Fitting a nanobody to a helical face of DhaM

A phenylalanine stands out from a helix of DhaM, the dihydroxyacetone kinase phosphoryl donor subunit of Macrococcus armenti. Leucines, valines and a methionine lie around it, with polar residues along the rim. Our binder for this site is a nanobody. All structures and binding effects described here are computed, and none is measured.

Target sequence: MEILIVSHSEDVAKGTKVLLEQMAKDVVVKTTGGINGEIGTSIDDIIEMFDSVEGEAICFYDIGSSKMNIEMALEMNDYSNIHIAHYPVLEGAFLASVESILGKNTDEIFESLAQNFKEKIK

Starting nanobody: QVQLQESGGGLVQAGGSLRLSCVASGRGASLEYAVWFRQAPGKERKFVAAILSDLILYAESVKGRFTISRDNAKNTVHLQMNSLKPEDTAVYYCHSVDLSEVKDYWGKGTQVTVSS

Numbering is sequential along each chain, not by an antibody scheme. The phenylalanine is target F94, initially surrounded by binder V35, F47, A50, L52 and L57. CDR3 lies across a second target helix, from D11 to Q22. Each mutant is built on, and compared with, the template, meaning the best design so far. Mutations are always in the binder.

Under D54→S + S100→A + D104→E, predicted affinity moves downward. In the template, D54 has no stable contact, S100 grazes target D11, and D104 grazes target V18 and Q22. The mutant cannot be placed reliably on the target, and such faint contacts do not explain why.

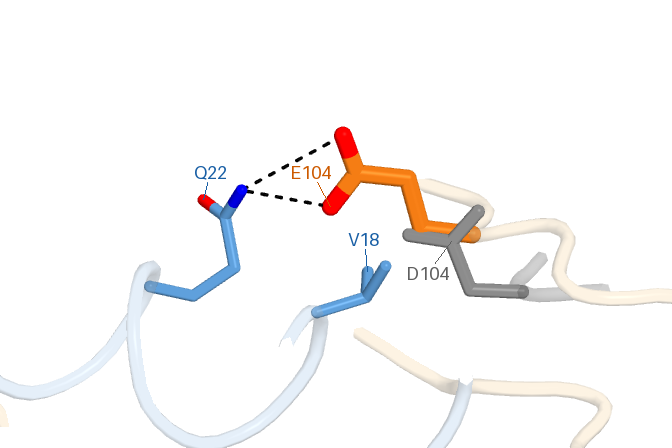
D104→E near target V18 and Q22, with the old side chain in gray, the new one in orange and target residues in blue. Only one of the repeated predictions is pictured each time, with dashes for its possible hydrogen bonds; only those that persist from model to model count as bonds in the text.

Grafting S53→F + V102→E + D104→R onto the template is predicted to loosen its grip. S53 only skims target E91, but V102 rests against target D11 and K14. A glutamate there could be repelled by D11, although the mutant's position is too uncertain to check this.

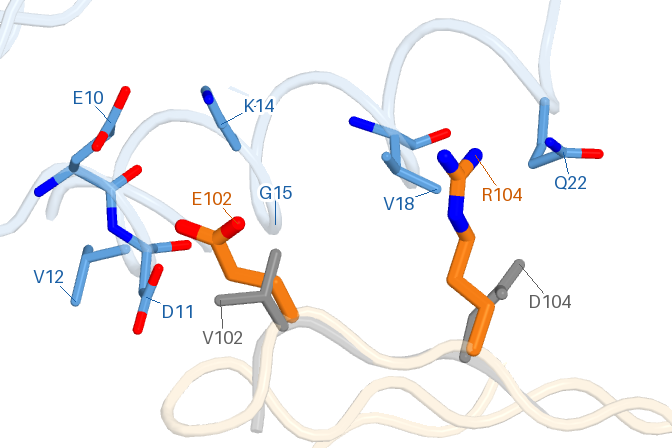
D104→R and V102→E, laid onto the template's pose, near target D11, K14, V18 and Q22.

The CDR1 and CDR2 substitutions Y33→L + L52→I + L55→I weaken predicted binding. In the template, Y33 meets target L90 and E91, L52 meets E91 and F94, and L55 reaches E91, L95, N116 and F117. No dependable complex emerges for the mutant. All three replacements are hydrophobic, so shape may matter as well: isoleucine branches closer to the backbone than leucine.

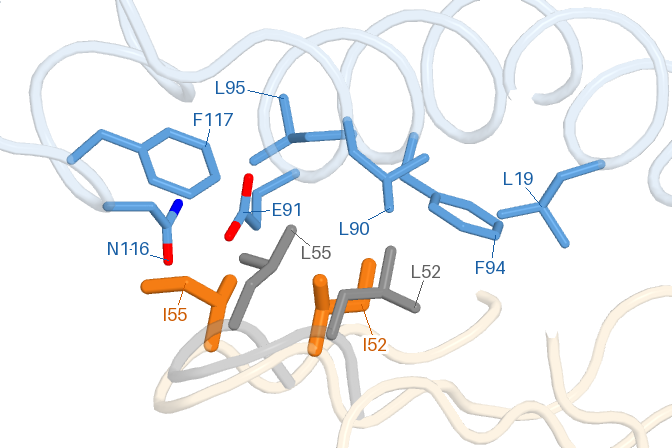
L55→I and L52→I among target E91, F94, L95, N116 and F117.

V35→L + L52→Y + H95→R is likely a setback for affinity. V35 and L52 both touch target F94, while H95 brushes target L19 and Q22. Enlarging all three may crowd the interface, but the mutant's placement is unresolved, leaving this an inference.

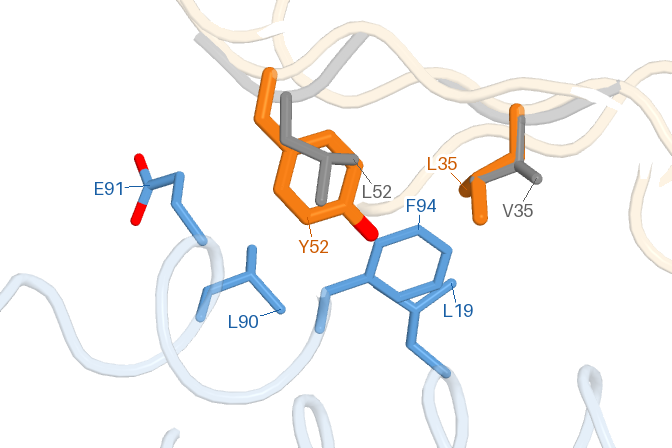
L52→Y and V35→L, laid onto the template's pose, near target L90, E91 and F94.

Computed for Y33→V + A50→M + D104→L: weaker binding. Valine is much shorter than the ring that reaches target L90 and E91, and methionine needs more room than alanine beside target F94. Either could matter, as could the lost charge at 104. There is no trustworthy arrangement of the complex to decide among them.

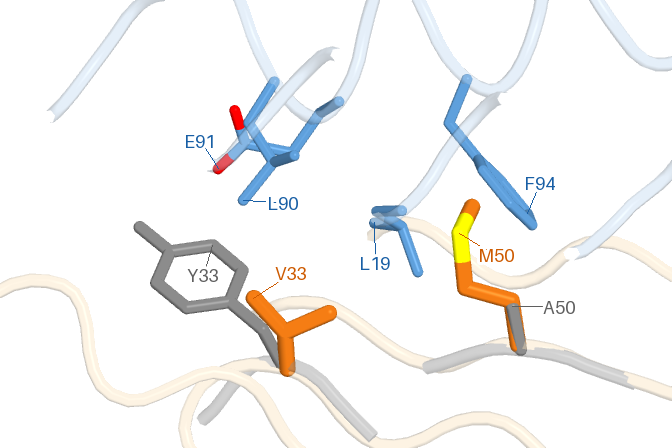
Y33→V and A50→M, laid onto the template's pose, near target L90, E91 and F94.

Modeling suggests that, upon Y33→V + A50→N + L99→M, the binder loses affinity, and its docking is again uncertain. Asparagine would put a polar amide against target F94, and methionine replaces a leucine touching target G15 and L90. This mutant shares Y33→V with the previous one, so neither proves that position 50 must stay small.

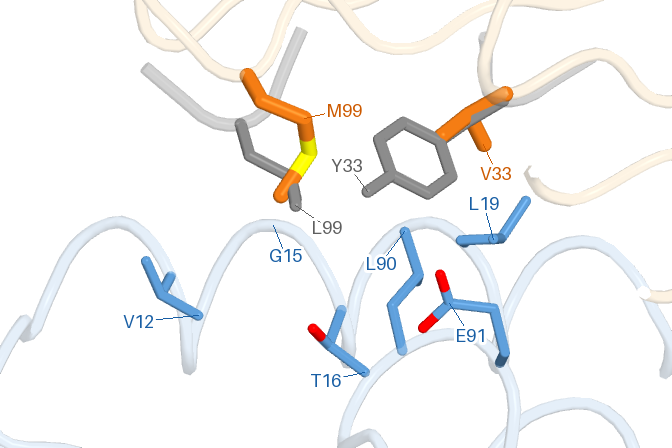
L99→M and Y33→V, laid onto the template's pose, near target G15, L90 and E91.

Under L55→F, predicted affinity moves sharply upward. The phenylalanine keeps the leucine's contacts with target E91, N116 and F117 and gives up L95, while binder L52 gains target L90. A broad, flat ring probably fits better beside F117 and the aliphatic stem of E91. Because this mutation comes alone, we can credit it with the gain. The mutant becomes the template.

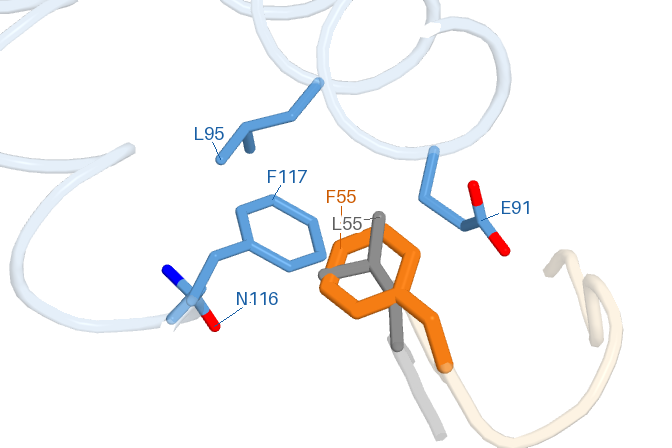
L55→F beside target E91, L95, N116 and F117.

Grafting F55→N + H95→V + S100→Y onto the template is predicted to loosen its grip greatly. It removes the ring beside target F117, shortens a residue touching target L19 and Q22, and adds bulk near target D11. Losing the ring is the natural suspect, but the mutant has no reliable placement and the mutations are not separated.

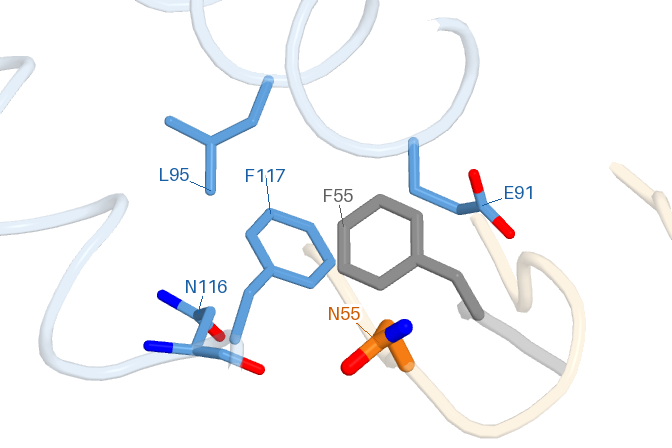
F55→N beside target E91, L95, N116 and F117.

The CDR1 and CDR3 substitutions Y33→H + L99→I + S100→L strengthen predicted binding. H33 keeps the tyrosine's contact with target L90. I99 holds target G15 and L90 and adds V12, which L100 also grazes along with D11. Binder V97 gains target V18 and binder V102 gains G15, while L52 loses L90 and H95 loses L19. Glycine has no side chain, so G15 plausibly leaves a hollow that aliphatic groups can fill. All three mutations enter the template and share the credit.

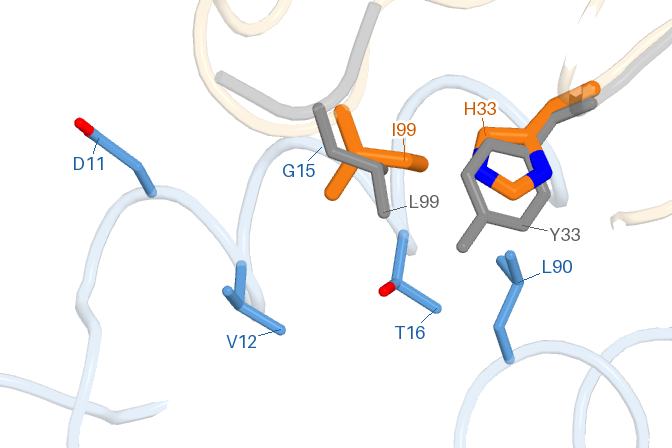
L99→I and Y33→H near target V12, G15 and L90.

E32→K + V97→I + E101→K is likely an improvement in affinity. I97 touches target V18 and L19, as valine does, and its extra carbon may fill that space better. Positions 32 and 101 make no lasting contact before or after. The target is acidic overall, so trading two glutamates for lysines could help at a distance, but the contacts cannot settle the cause. All three are carried forward.

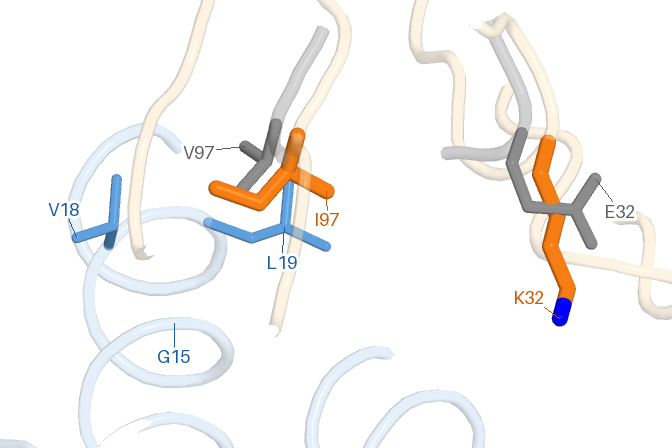
V97→I and E32→K, with target G15, V18 and L19.

Computed for H33→L: weaker binding. Both side chains touch target L90, so the contacts do not explain the loss. A flat, partly polar ring may suit this spot near E91 better than a branched hydrocarbon. The template keeps H33.

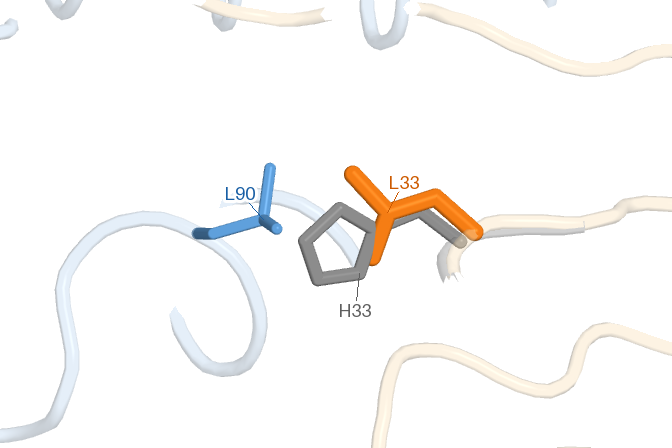
H33→L beside target L90.

Modeling suggests that, upon L57→Y, the binder loses much of its affinity. The template's leucine touches target F94, L95 and V98, whereas tyrosine keeps only the first two. Binder V35 also loses F94, binder F47 loses V98, and the hydrogen bond from binder R45 to target Q22 disappears. The larger ring seems to wedge the surfaces apart, so L57 stays.

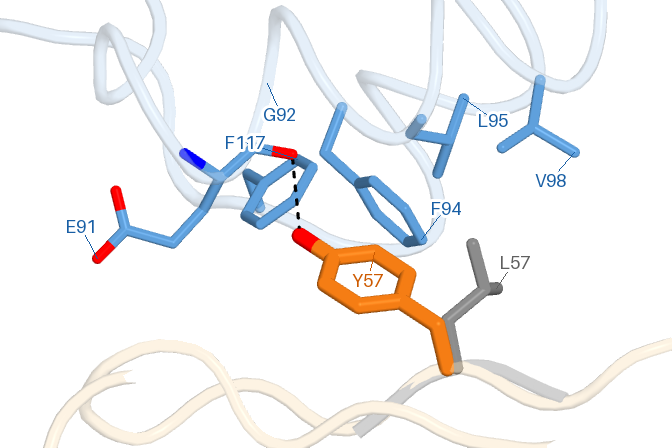
L57→Y among target F94, L95 and V98.

Under L52→G + F55→W + H95→M, predicted affinity moves steeply downward. Glycine removes a side chain that now touches target L19, E91 and F94, bridging both helices. Tryptophan enlarges the ring beside target F117, and methionine replaces the histidine against target Q22. A cavity at 52 is a plausible cause, but with no credible model of this complex we cannot judge the mutations individually.

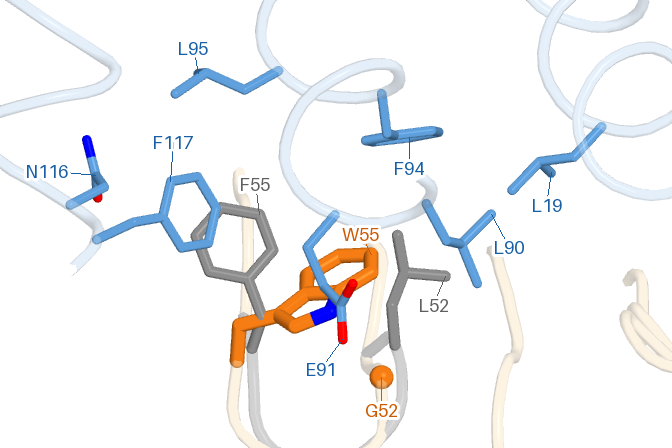
F55→W and L52→G, laid onto the template's pose, near target L19, E91, F94 and F117.

Grafting F55→Y onto the template leaves its predicted grip about the same. Tyrosine retains target E91, N116 and F117 and adds a hydrogen bond to N116. At an exposed rim, such a bond may merely replace one made with water. The template keeps F55.

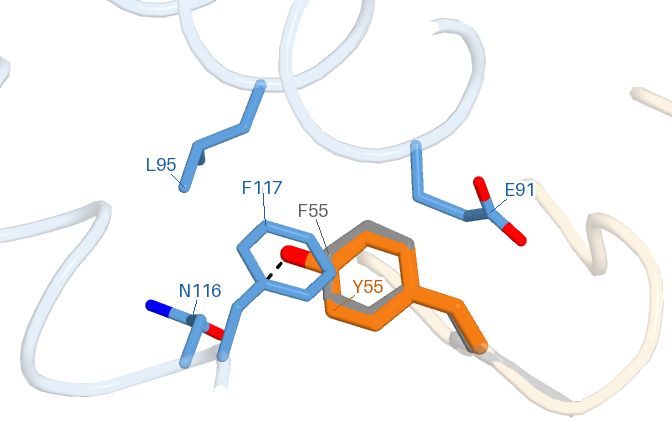
F55→Y beside target E91, L95, N116 and F117.

The CDR2 and CDR3 substitutions F55→Y + I97→F + L100→T greatly weaken predicted binding. Y55 keeps target E91 and F117 but trades N116 for P88. F97 keeps target L19 but trades V18 for G15, and T100 loses the light touch on target V12. Since F55→Y alone is neutral, suspicion falls on the CDR3 pair. A ring at 97 may be too bulky and shift the binder.

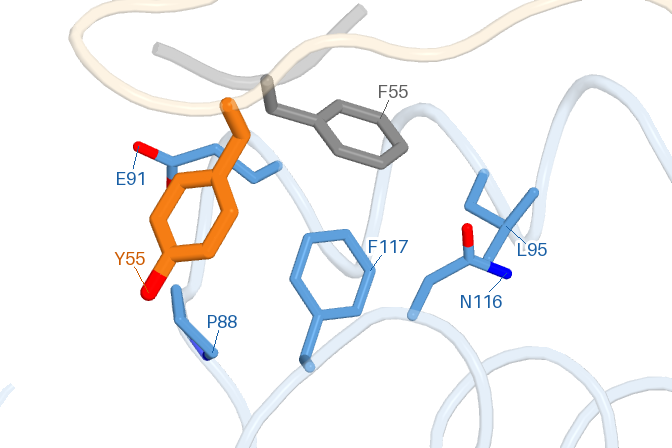
F55→Y with target P88, E91, N116 and F117.

I97→V + I99→L + L100→S is likely a setback for affinity. It restores three starting residues: V97 loses target V18, L99 and S100 lose target V12, and binder V102 slips off G15. Since H33 and both new lysines remain, this supports a contribution from the CDR3 trio as a group.

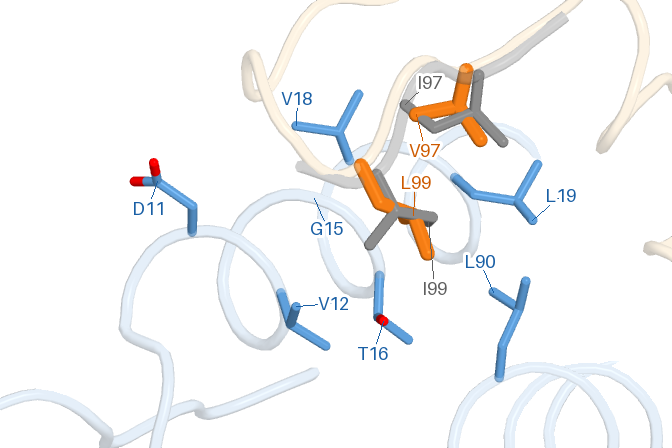
I99→L and I97→V along target V12, G15, V18 and L19.

The best design overall is therefore the template carrying E32→K + Y33→H + L55→F + V97→I + L99→I + S100→L + E101→K. It is predicted to bind far better than the starting nanobody, and its interface is modeled with confidence.

Final nanobody: QVQLQESGGGLVQAGGSLRLSCVASGRGASLKHAVWFRQAPGKERKFVAAILSDFILYAESVKGRFTISRDNAKNTVHLQMNSLKPEDTAVYYCHSIDILKVKDYWGKGTQVTVSS

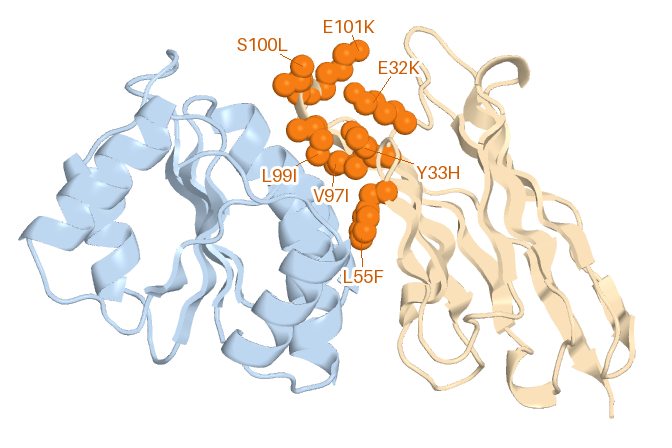
The final complex, with the target in pale blue, the binder in pale orange and side chains that differ from the start as orange spheres.

For this target, the predictions favor a close hydrophobic fit around F94, supplied by binder V35, F47, A50, L52 and L57. Binder position 55 favors phenylalanine or tyrosine beside target E91, N116 and F117, and position 33 prefers histidine to leucine against target L90. On the other helix, they favor aliphatic residues, with I97, I99, L100 and V102 together covering target V12, G15, V18 and L19. Binder F37, R45, H95 and W106 surround target Q22. Lysines at 32 and 101 accompany a gain but are never tested alone.

The predictions argue most directly against tyrosine at 57 and leucine at 33. More tentatively, because the evidence comes from combined mutations, they discourage added bulk around target F94, glycine at 52, a small polar residue at 55, a ring at 97 and a return to the starting CDR3 side chains.